# Designing a minibinder for a Hint domain protein

The target is a Hedgehog/Intein (Hint) domain-containing protein from Paracoccaceae.

Target sequence: MSQKTTGLEQTETEGTQVSLWGIVAGTEIMTLSGALPVEFLDAGDRVVTRDRGAVTLKRVFSQPVTSPLVKVACGALGHDRPDRPLFLLPRQKLLIRDWRARALYGAAQALVPVSKLIDGQYVTLTPARSLRLVTLEFDSAHVLYAGGVELEAPARVRA

Starting binder: GDPIMDWFFRQEGVTDSDVQPELRRMAAFYRVSSPGVKKTIEEEMLKYLTDDQLAKLAALLNQ

Structure prediction before any mutation:
């Protein structure tokens, strides 16, 4: 069944360009009601943030996407964080406050795309897969918690 | 900054069993890092690691 095609080969589907920020369904996010899968959150829920305590979630929506994911093994970021494996979009920024921030940016802390933390053993890139991406909207940028790891939720970008 | 970050490797009360897993993670990251990042990690090693921790890291990197 080999089929030849002139410039129409298995061009890797680089996947949908995911310019919209979101969290992979199944990821647990800390709220005032405890850690909940992100897809269970609704507008009005009180989400725990590092920067401002509990903040009110303004909107939630989701969509299917195809994307590779970065797997962060349990404990991969030190201090027993995350407390379970996380699967994140490669561009997901994490607040890093240890030697990794110094190594990459010369700073005591930094917002670091998780793709920059890939080490091939504890933080690894996984093949593209279909997934449900959940977008949380707040009035401003915040730092959320997933398994104790600090994730940037960027400011809403809307007209 | 965060003072916890600056003293993790050298603070009193941090045991070898607390540090060894982090040295393994540092070695893994070092191996895949660009030359510039490797140089920066080396500079941080001298700043924060004890001689014993440096010897352990060197052993990990030679495996």
């Amino acid at each position: 069944m080999s089929q030849k095609t002139t410039g129409l080969e298995q061009t890797e589907t680089e996947g949908t360009q995911v310019s919209l920020w979101g969290i992979v369904a199944g990821t647990e996010i800390m709220t005032l009601s405890g850690a909940l899968p992100v897809e269970f959150l609704d507008a009005g829920d009180r989400v725990v943030t590092r920067d401002r305590g509990a903040v009110t979630l303004k909107r939630v929506f989701s969509q299917p996407v195809t994307s590779p994911l970065v797997k962060v093994a349990c404990g991969a970021l030190g201090h027993d964080r995350p407390d379970r494996p996380l699967f994140l979009l490669p561009r997901q920024k994490l607040l890093i406050r240890d030697w990794r921030a110094r190594a990459l940016y010369g700073a005591a802390q930094a917002l670091v795309p998780v793709s920059k933390l890939i080490d091939g053993q504890y933080v690894t890139l996984t093949p593209a897969r279909s997934l449900r991406l959940v977008t949380l909207e707040f009035d401003s940028a915040h730092v959320l918690y997933a398994g104790g790891v600090e994730l940037e939720a960027p400011a809403r970008v809307r007209a | 900054g965060d003072p916890i970050m600056d003293w993790f490797f050298r603070q009193e009360g941090v045991t070898d069993s607390d540090v060894q897993p982090e040295l393994r993670r540092m070695a893994a990251f070092y191996r895949v890092s660009s030359p510039g990042v490797k140089k920066t990690i080396e500079e941080e090693m001298l700043k924060y690691l004890t001689d014993d921790q440096l010897a352990k890291l060197a052993a990990l990197l030679n495996q």

Every structure and outcome here is a computed prediction, with no binding measurements behind it.

## The binder's loop and two helices

Problem: How would you describe the impact of F8Y and E22Q on binding?

Solution: Negative, the prediction says. In the binder's loop, Tyr8 loses the contact Phe8 makes with target His79. On helix 1, neutral Gln22 gives up Glu22's salt bridge to target Arg100 and hydrogen bond to target Trp99. Either mutation could be responsible, and the starting design remains the current lead.

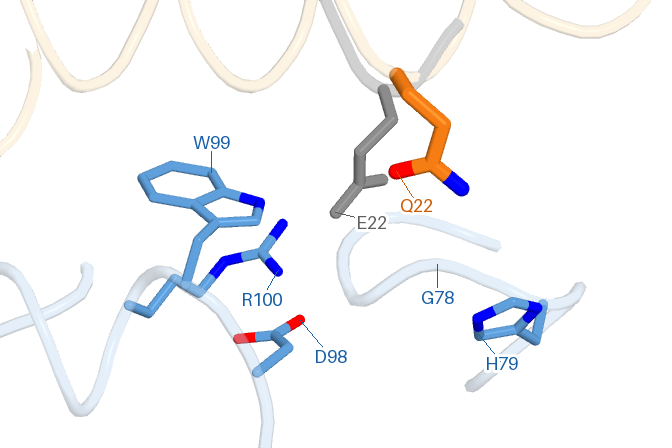
E22Q, with the old side chain in gray, the new one in orange, and target residues including His79, Trp99 and Arg100 in blue. Throughout, dashed lines are the polar contacts of just the one model drawn; the text follows the consensus of the predictions, so the two can differ.

Problem: Does E44D strengthen the binder's hold on the target?

Solution: No, predicted binding stays roughly where it was. On helix 2, Glu44 rests against target Arg102, while the shorter Asp44 forms a salt bridge with it. That brings no clear gain, so the current lead stands.

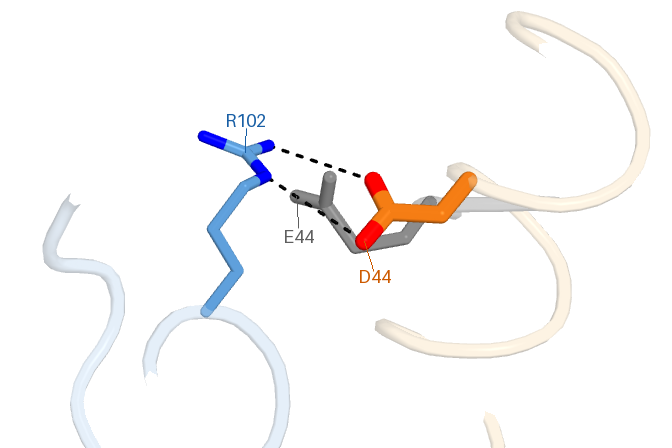
E44D beside target Arg102.

Problem: Should the M26I and F29W variant be considered a downgrade from the current lead?

Solution: Yes, a large predicted downgrade. On helix 1, Ile26 keeps methionine's contact with target Trp99, while the bulkier Trp29 additionally reaches target Arg100 and Ala103. Binder Val37 and Ile41 both lose Ala103, suggesting that the larger ring crowds helix 2, though F29W is not tested alone.

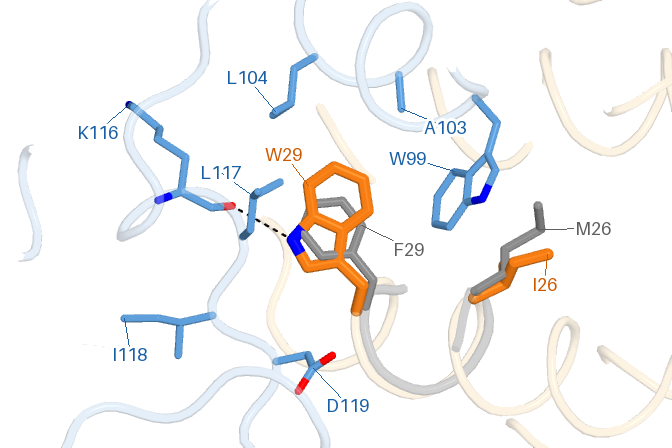
F29W and M26I near target Trp99, Ala103, Leu104 and Leu117.

Problem: Assuming the P21A and I41L variant were built, would it beat the current lead?

Solution: Yes, it is expected to bind better. On helix 2, Leu41 keeps isoleucine's contact with target Ala103 and adds target Trp99, although binder Phe29 loses target Asp119. Position 21 on helix 1 has no lasting contact either way, but alanine generally suits a helix better than proline. Either change could help, and both carry forward.

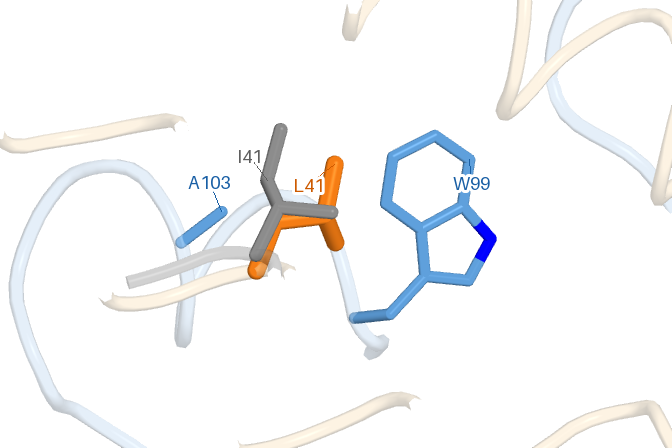
I41L with target Trp99 and Ala103.

## Around target His79 and Asp119

Problem: Does the F8S variant still hold onto the target as well as before?

Solution: Yes, about as well, by prediction. Binder Ser8 replaces an aromatic contact with a hydrogen bond to the same target residue, His79. One interaction may offset the other, and the mutation is not kept.

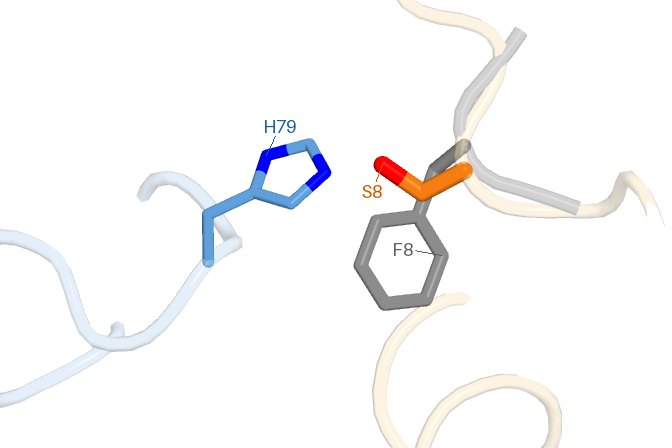
F8S next to target His79.

Problem: What impact do D6Y and V32N have on binding?

Solution: Negligible, as modelled. In the loop, Asp6 only grazes target Arg97 and Asp98, and Tyr6 finds no regular partner. On helix 1, Asn32 keeps valine's contact with target Asp119 and hydrogen-bonds to the backbone of target Ile118. The pair brings no net benefit, and neither is kept.

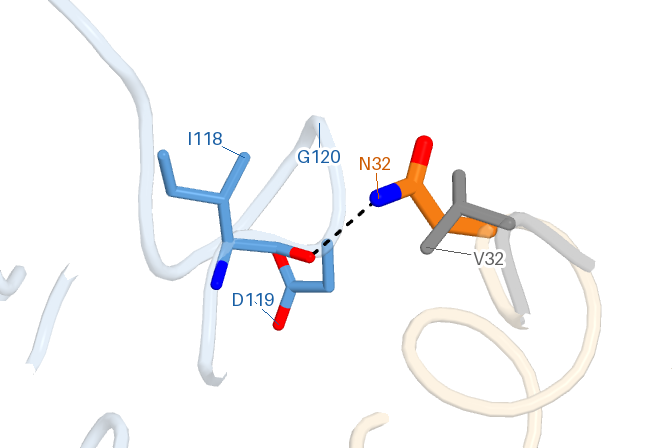
V32N with target Ile118, Asp119 and Gly120.

## Along the target's Trp99 to Leu104 stretch

Problem: Do W7F and T40I strengthen the binder's grip?

Solution: No, computed binding stays about level. The loop loses Trp7's contact with target Trp99 when the ring shrinks to phenylalanine. On helix 2, Ile40 keeps threonine's contact with target Ala103 and adds target Arg102. Loss and gain may cancel, and the current lead is unchanged.

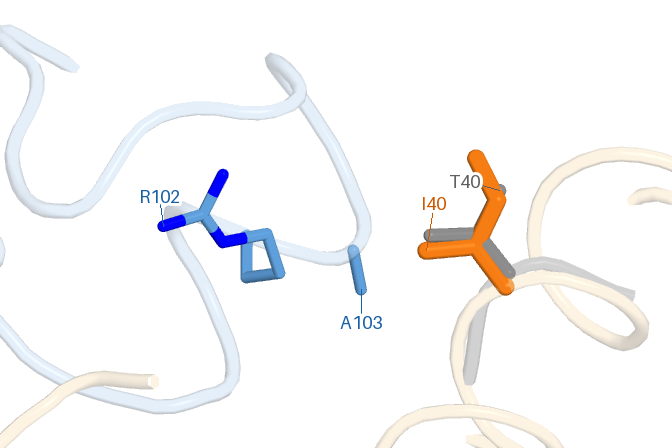
T40I beside target Arg102 and Ala103.

Problem: Is the V37E variant a downgrade from the current lead?

Solution: Yes, a predicted downgrade. Val37 on helix 2 nestles against target Ala103 and Leu104, whereas Glu37 retains only Leu104. A charged carboxylate is probably a poor match for this nonpolar patch, so valine stays.

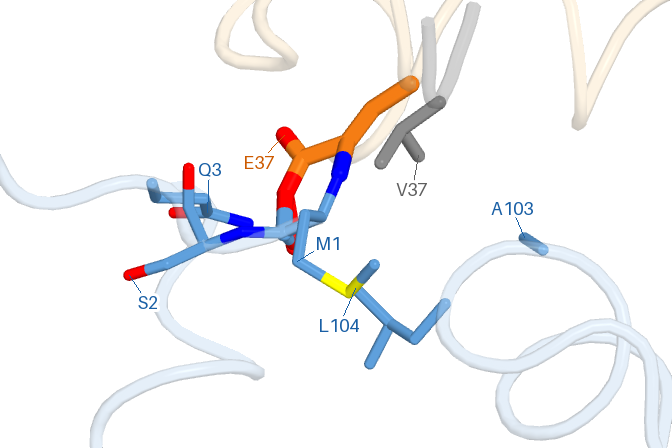
V37E with target residues including Ala103 and Leu104.

Problem: If the R24Y and M26I variant were built, would it outbind the current lead?

Solution: Probably not; they are predicted to be even. On helix 1, position 24 only brushes target Tyr122 with either side chain, and Ile26 meets target Trp99 as methionine does. Neither is kept, but the tolerance of M26I here makes F29W the likelier cause of the earlier large drop.

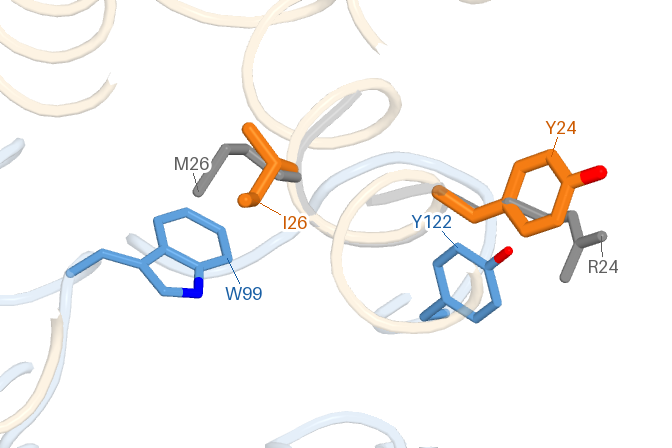
M26I and R24Y with target Trp99 and Tyr122.

Problem: Does the R25E and E44L variant hold on as well as the current lead?

Solution: No, it is expected to hold less well. On helix 1, Glu25 turns Arg25's like-charge pairing with target Arg100 into a salt bridge, while still touching target Ala76 and Tyr122. Binder Leu44 keeps target Arg102 and adds Ala103.

These apparent gains do not explain the result. Possible costs are the missing negative charge beside Arg102 and a new approach of binder Asp18 to target Asp80. Both mutations are dropped.

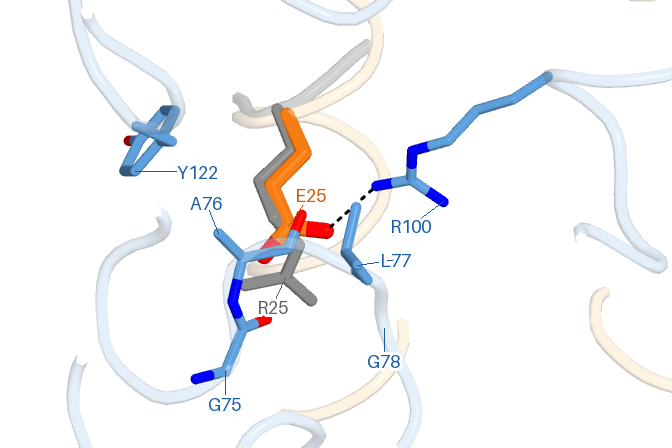
R25E among target residues including Ala76, Arg100 and Tyr122.

Problem: How would you describe the impact of F29S on binding?

Solution: Strongly negative, by prediction. Binder Phe29 spans target Trp99 and Leu104, but small, polar Ser29 reaches only Trp99. The binder shifts, forming some new contacts while losing others, including its Glu22 salt bridge to target Arg100. The phenyl ring seems to seat the whole interface, and it stays.

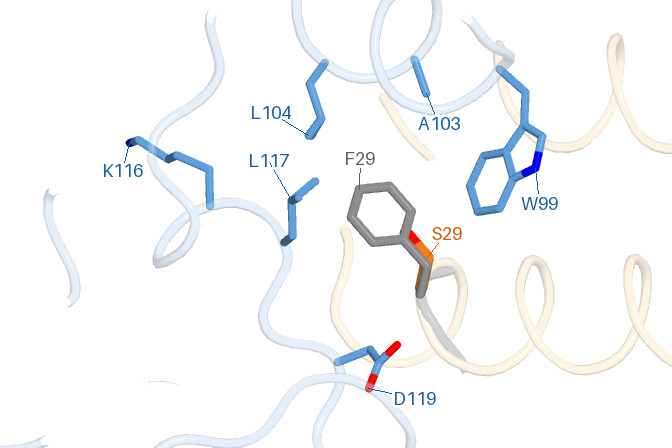
F29S near target Trp99, Leu104 and Leu117.

Problem: Does E22Q alone strengthen the binder's hold?

Solution: No, predicted binding gets weaker. Binder Gln22 merely skims target Gly78 and Trp99, losing both the Trp99 hydrogen bond and the Arg100 salt bridge. Those bonds apparently outweigh any repulsion between Glu22 and nearby target Asp98. Glutamate stays, and its loss could account for the F8Y and E22Q result too.

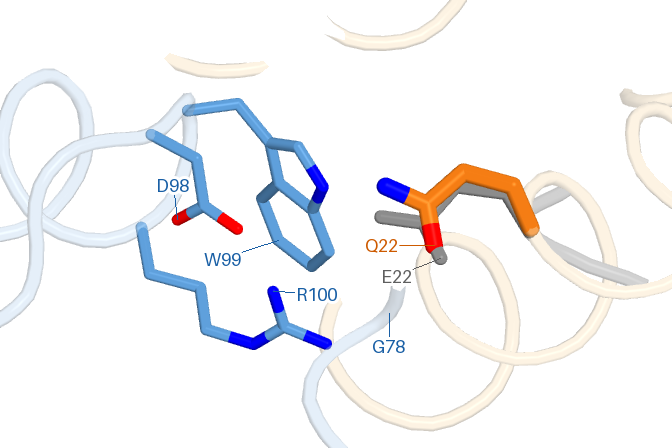
E22Q with target Gly78, Asp98, Trp99 and Arg100.

## Loop contacts and charged neighbors

Problem: Should the D6N and F8I variant be considered a downgrade?

Solution: No, it is a predicted upgrade. Where binder Asp6 hardly engages, Asn6 leans on target Arg97 and makes a backbone hydrogen bond to target His79. Binder Ile8 keeps phenylalanine's His79 contact and adds target Gly78. Nearby, binder Trp7 gains target Asp98, and binder Gln11 gains His79.

The loop appears to settle more closely against the target. Neither mutation can take sole credit, and both join the current lead.

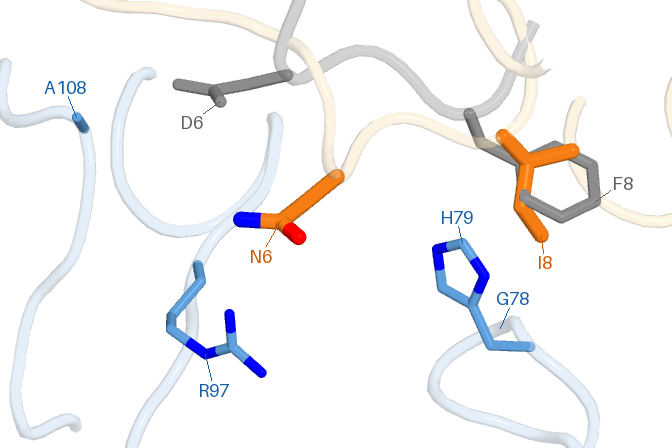
D6N and F8I with target Gly78, His79 and Arg97.

Problem: Assuming the E22V and A28D variant were built, would it beat the current lead?

Solution: Probably not; it is predicted to fall far short. No reliable bound arrangement emerges, so the new contacts are unknown. Binder Val22 cannot make glutamate's polar bonds, and Asp28 puts a negative charge where helix 1's Ala28 meets target Asp119 and Tyr122. Both could hurt, and neither is kept.

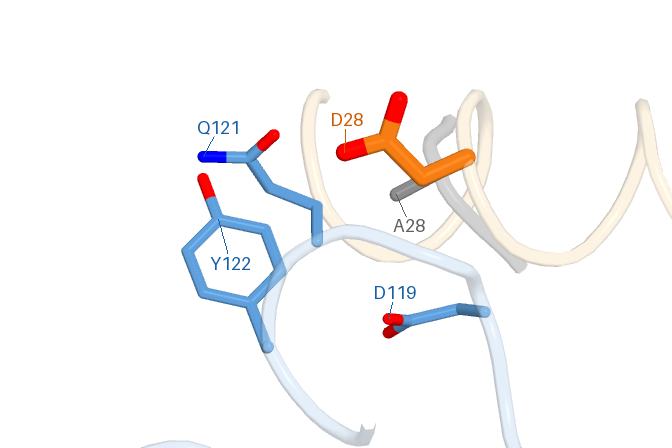
A28D near target Asp119, Gln121 and Tyr122.

Problem: With E44D, does the current lead still hold onto the target as well as before?

Solution: Yes, and even better, as modelled. Binder Asp44 preserves glutamate's close contact with target Arg102 and adds a salt bridge, although binder Leu41 loses target Trp99. In the starting design, the same mutation only trades contact for salt bridge. Having both may explain the gain here, and E44D carries forward.

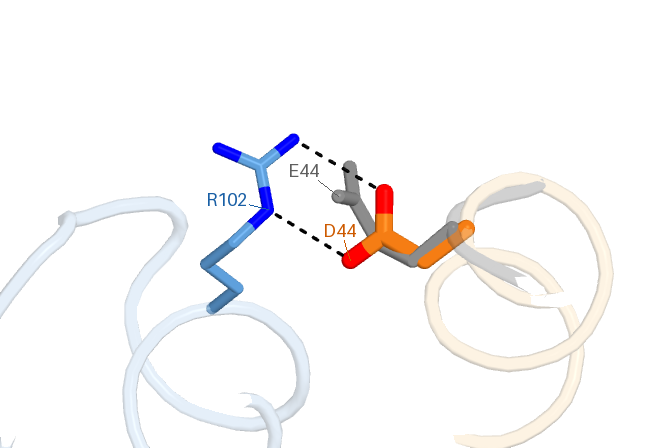
E44D with target Arg102.

Problem: What impact does W7Y have on binding?

Solution: Negative, the prediction says. Binder Trp7 lies across target Asp98, Trp99 and Arg102, while Tyr7 touches target His79 instead. Binder Asn6 also loses target Arg97, though binder Leu41 regains Trp99. The broad indole ring probably helps position the loop, and tryptophan stays.

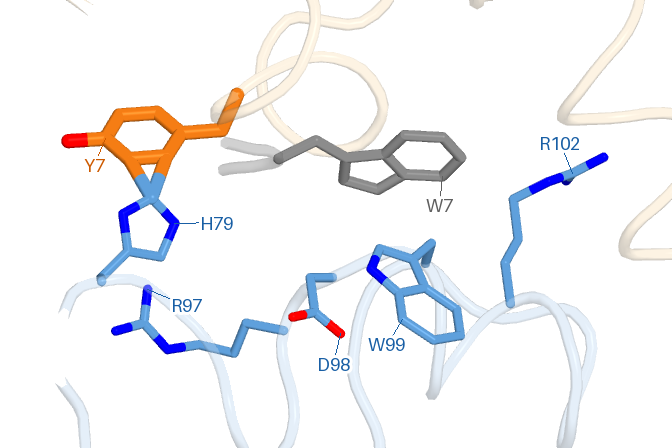
W7Y among target His79, Arg97, Asp98, Trp99 and Arg102.

## The whole interface

The best design carries D6N, F8I, P21A, I41L and E44D. It is predicted to bind far better than the starting design, with a confidently modelled interface.

Final binder: GDPIMNWIFRQEGVTDSDVQAELRRMAAFYRVSSPGVKKTLEEDMLKYLTDDQLAKLAALLNQ

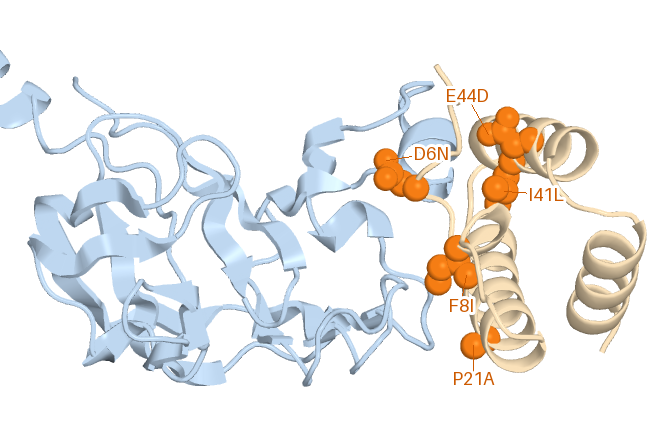
The final complex, with the target in pale blue, the binder in pale orange and side chains that differ from the start as orange spheres.

The predictions favor a nonpolar center over target Trp99, Ala103 and Leu104. Binder Phe29 appears to be the size that fits: serine does far worse, as does the variant containing tryptophan. Binder position 37 prefers valine to glutamate, position 26 appears to accept methionine or isoleucine, and Leu41 is favored together with Ala21.

Around that center, they favor acids facing the target's arginines: binder Glu22 for Arg100 and, in the improved design, Asp44 for Arg102. In the binder's loop, they favor Asn6 and Ile8 together beside target His79, with the large ring of Trp7 alongside.

The changes to avoid are neutralizing binder Glu22, resizing Phe29 and charging position 37. An acid at binder position 28, facing target Asp119, is also suspect, though it is never tested alone.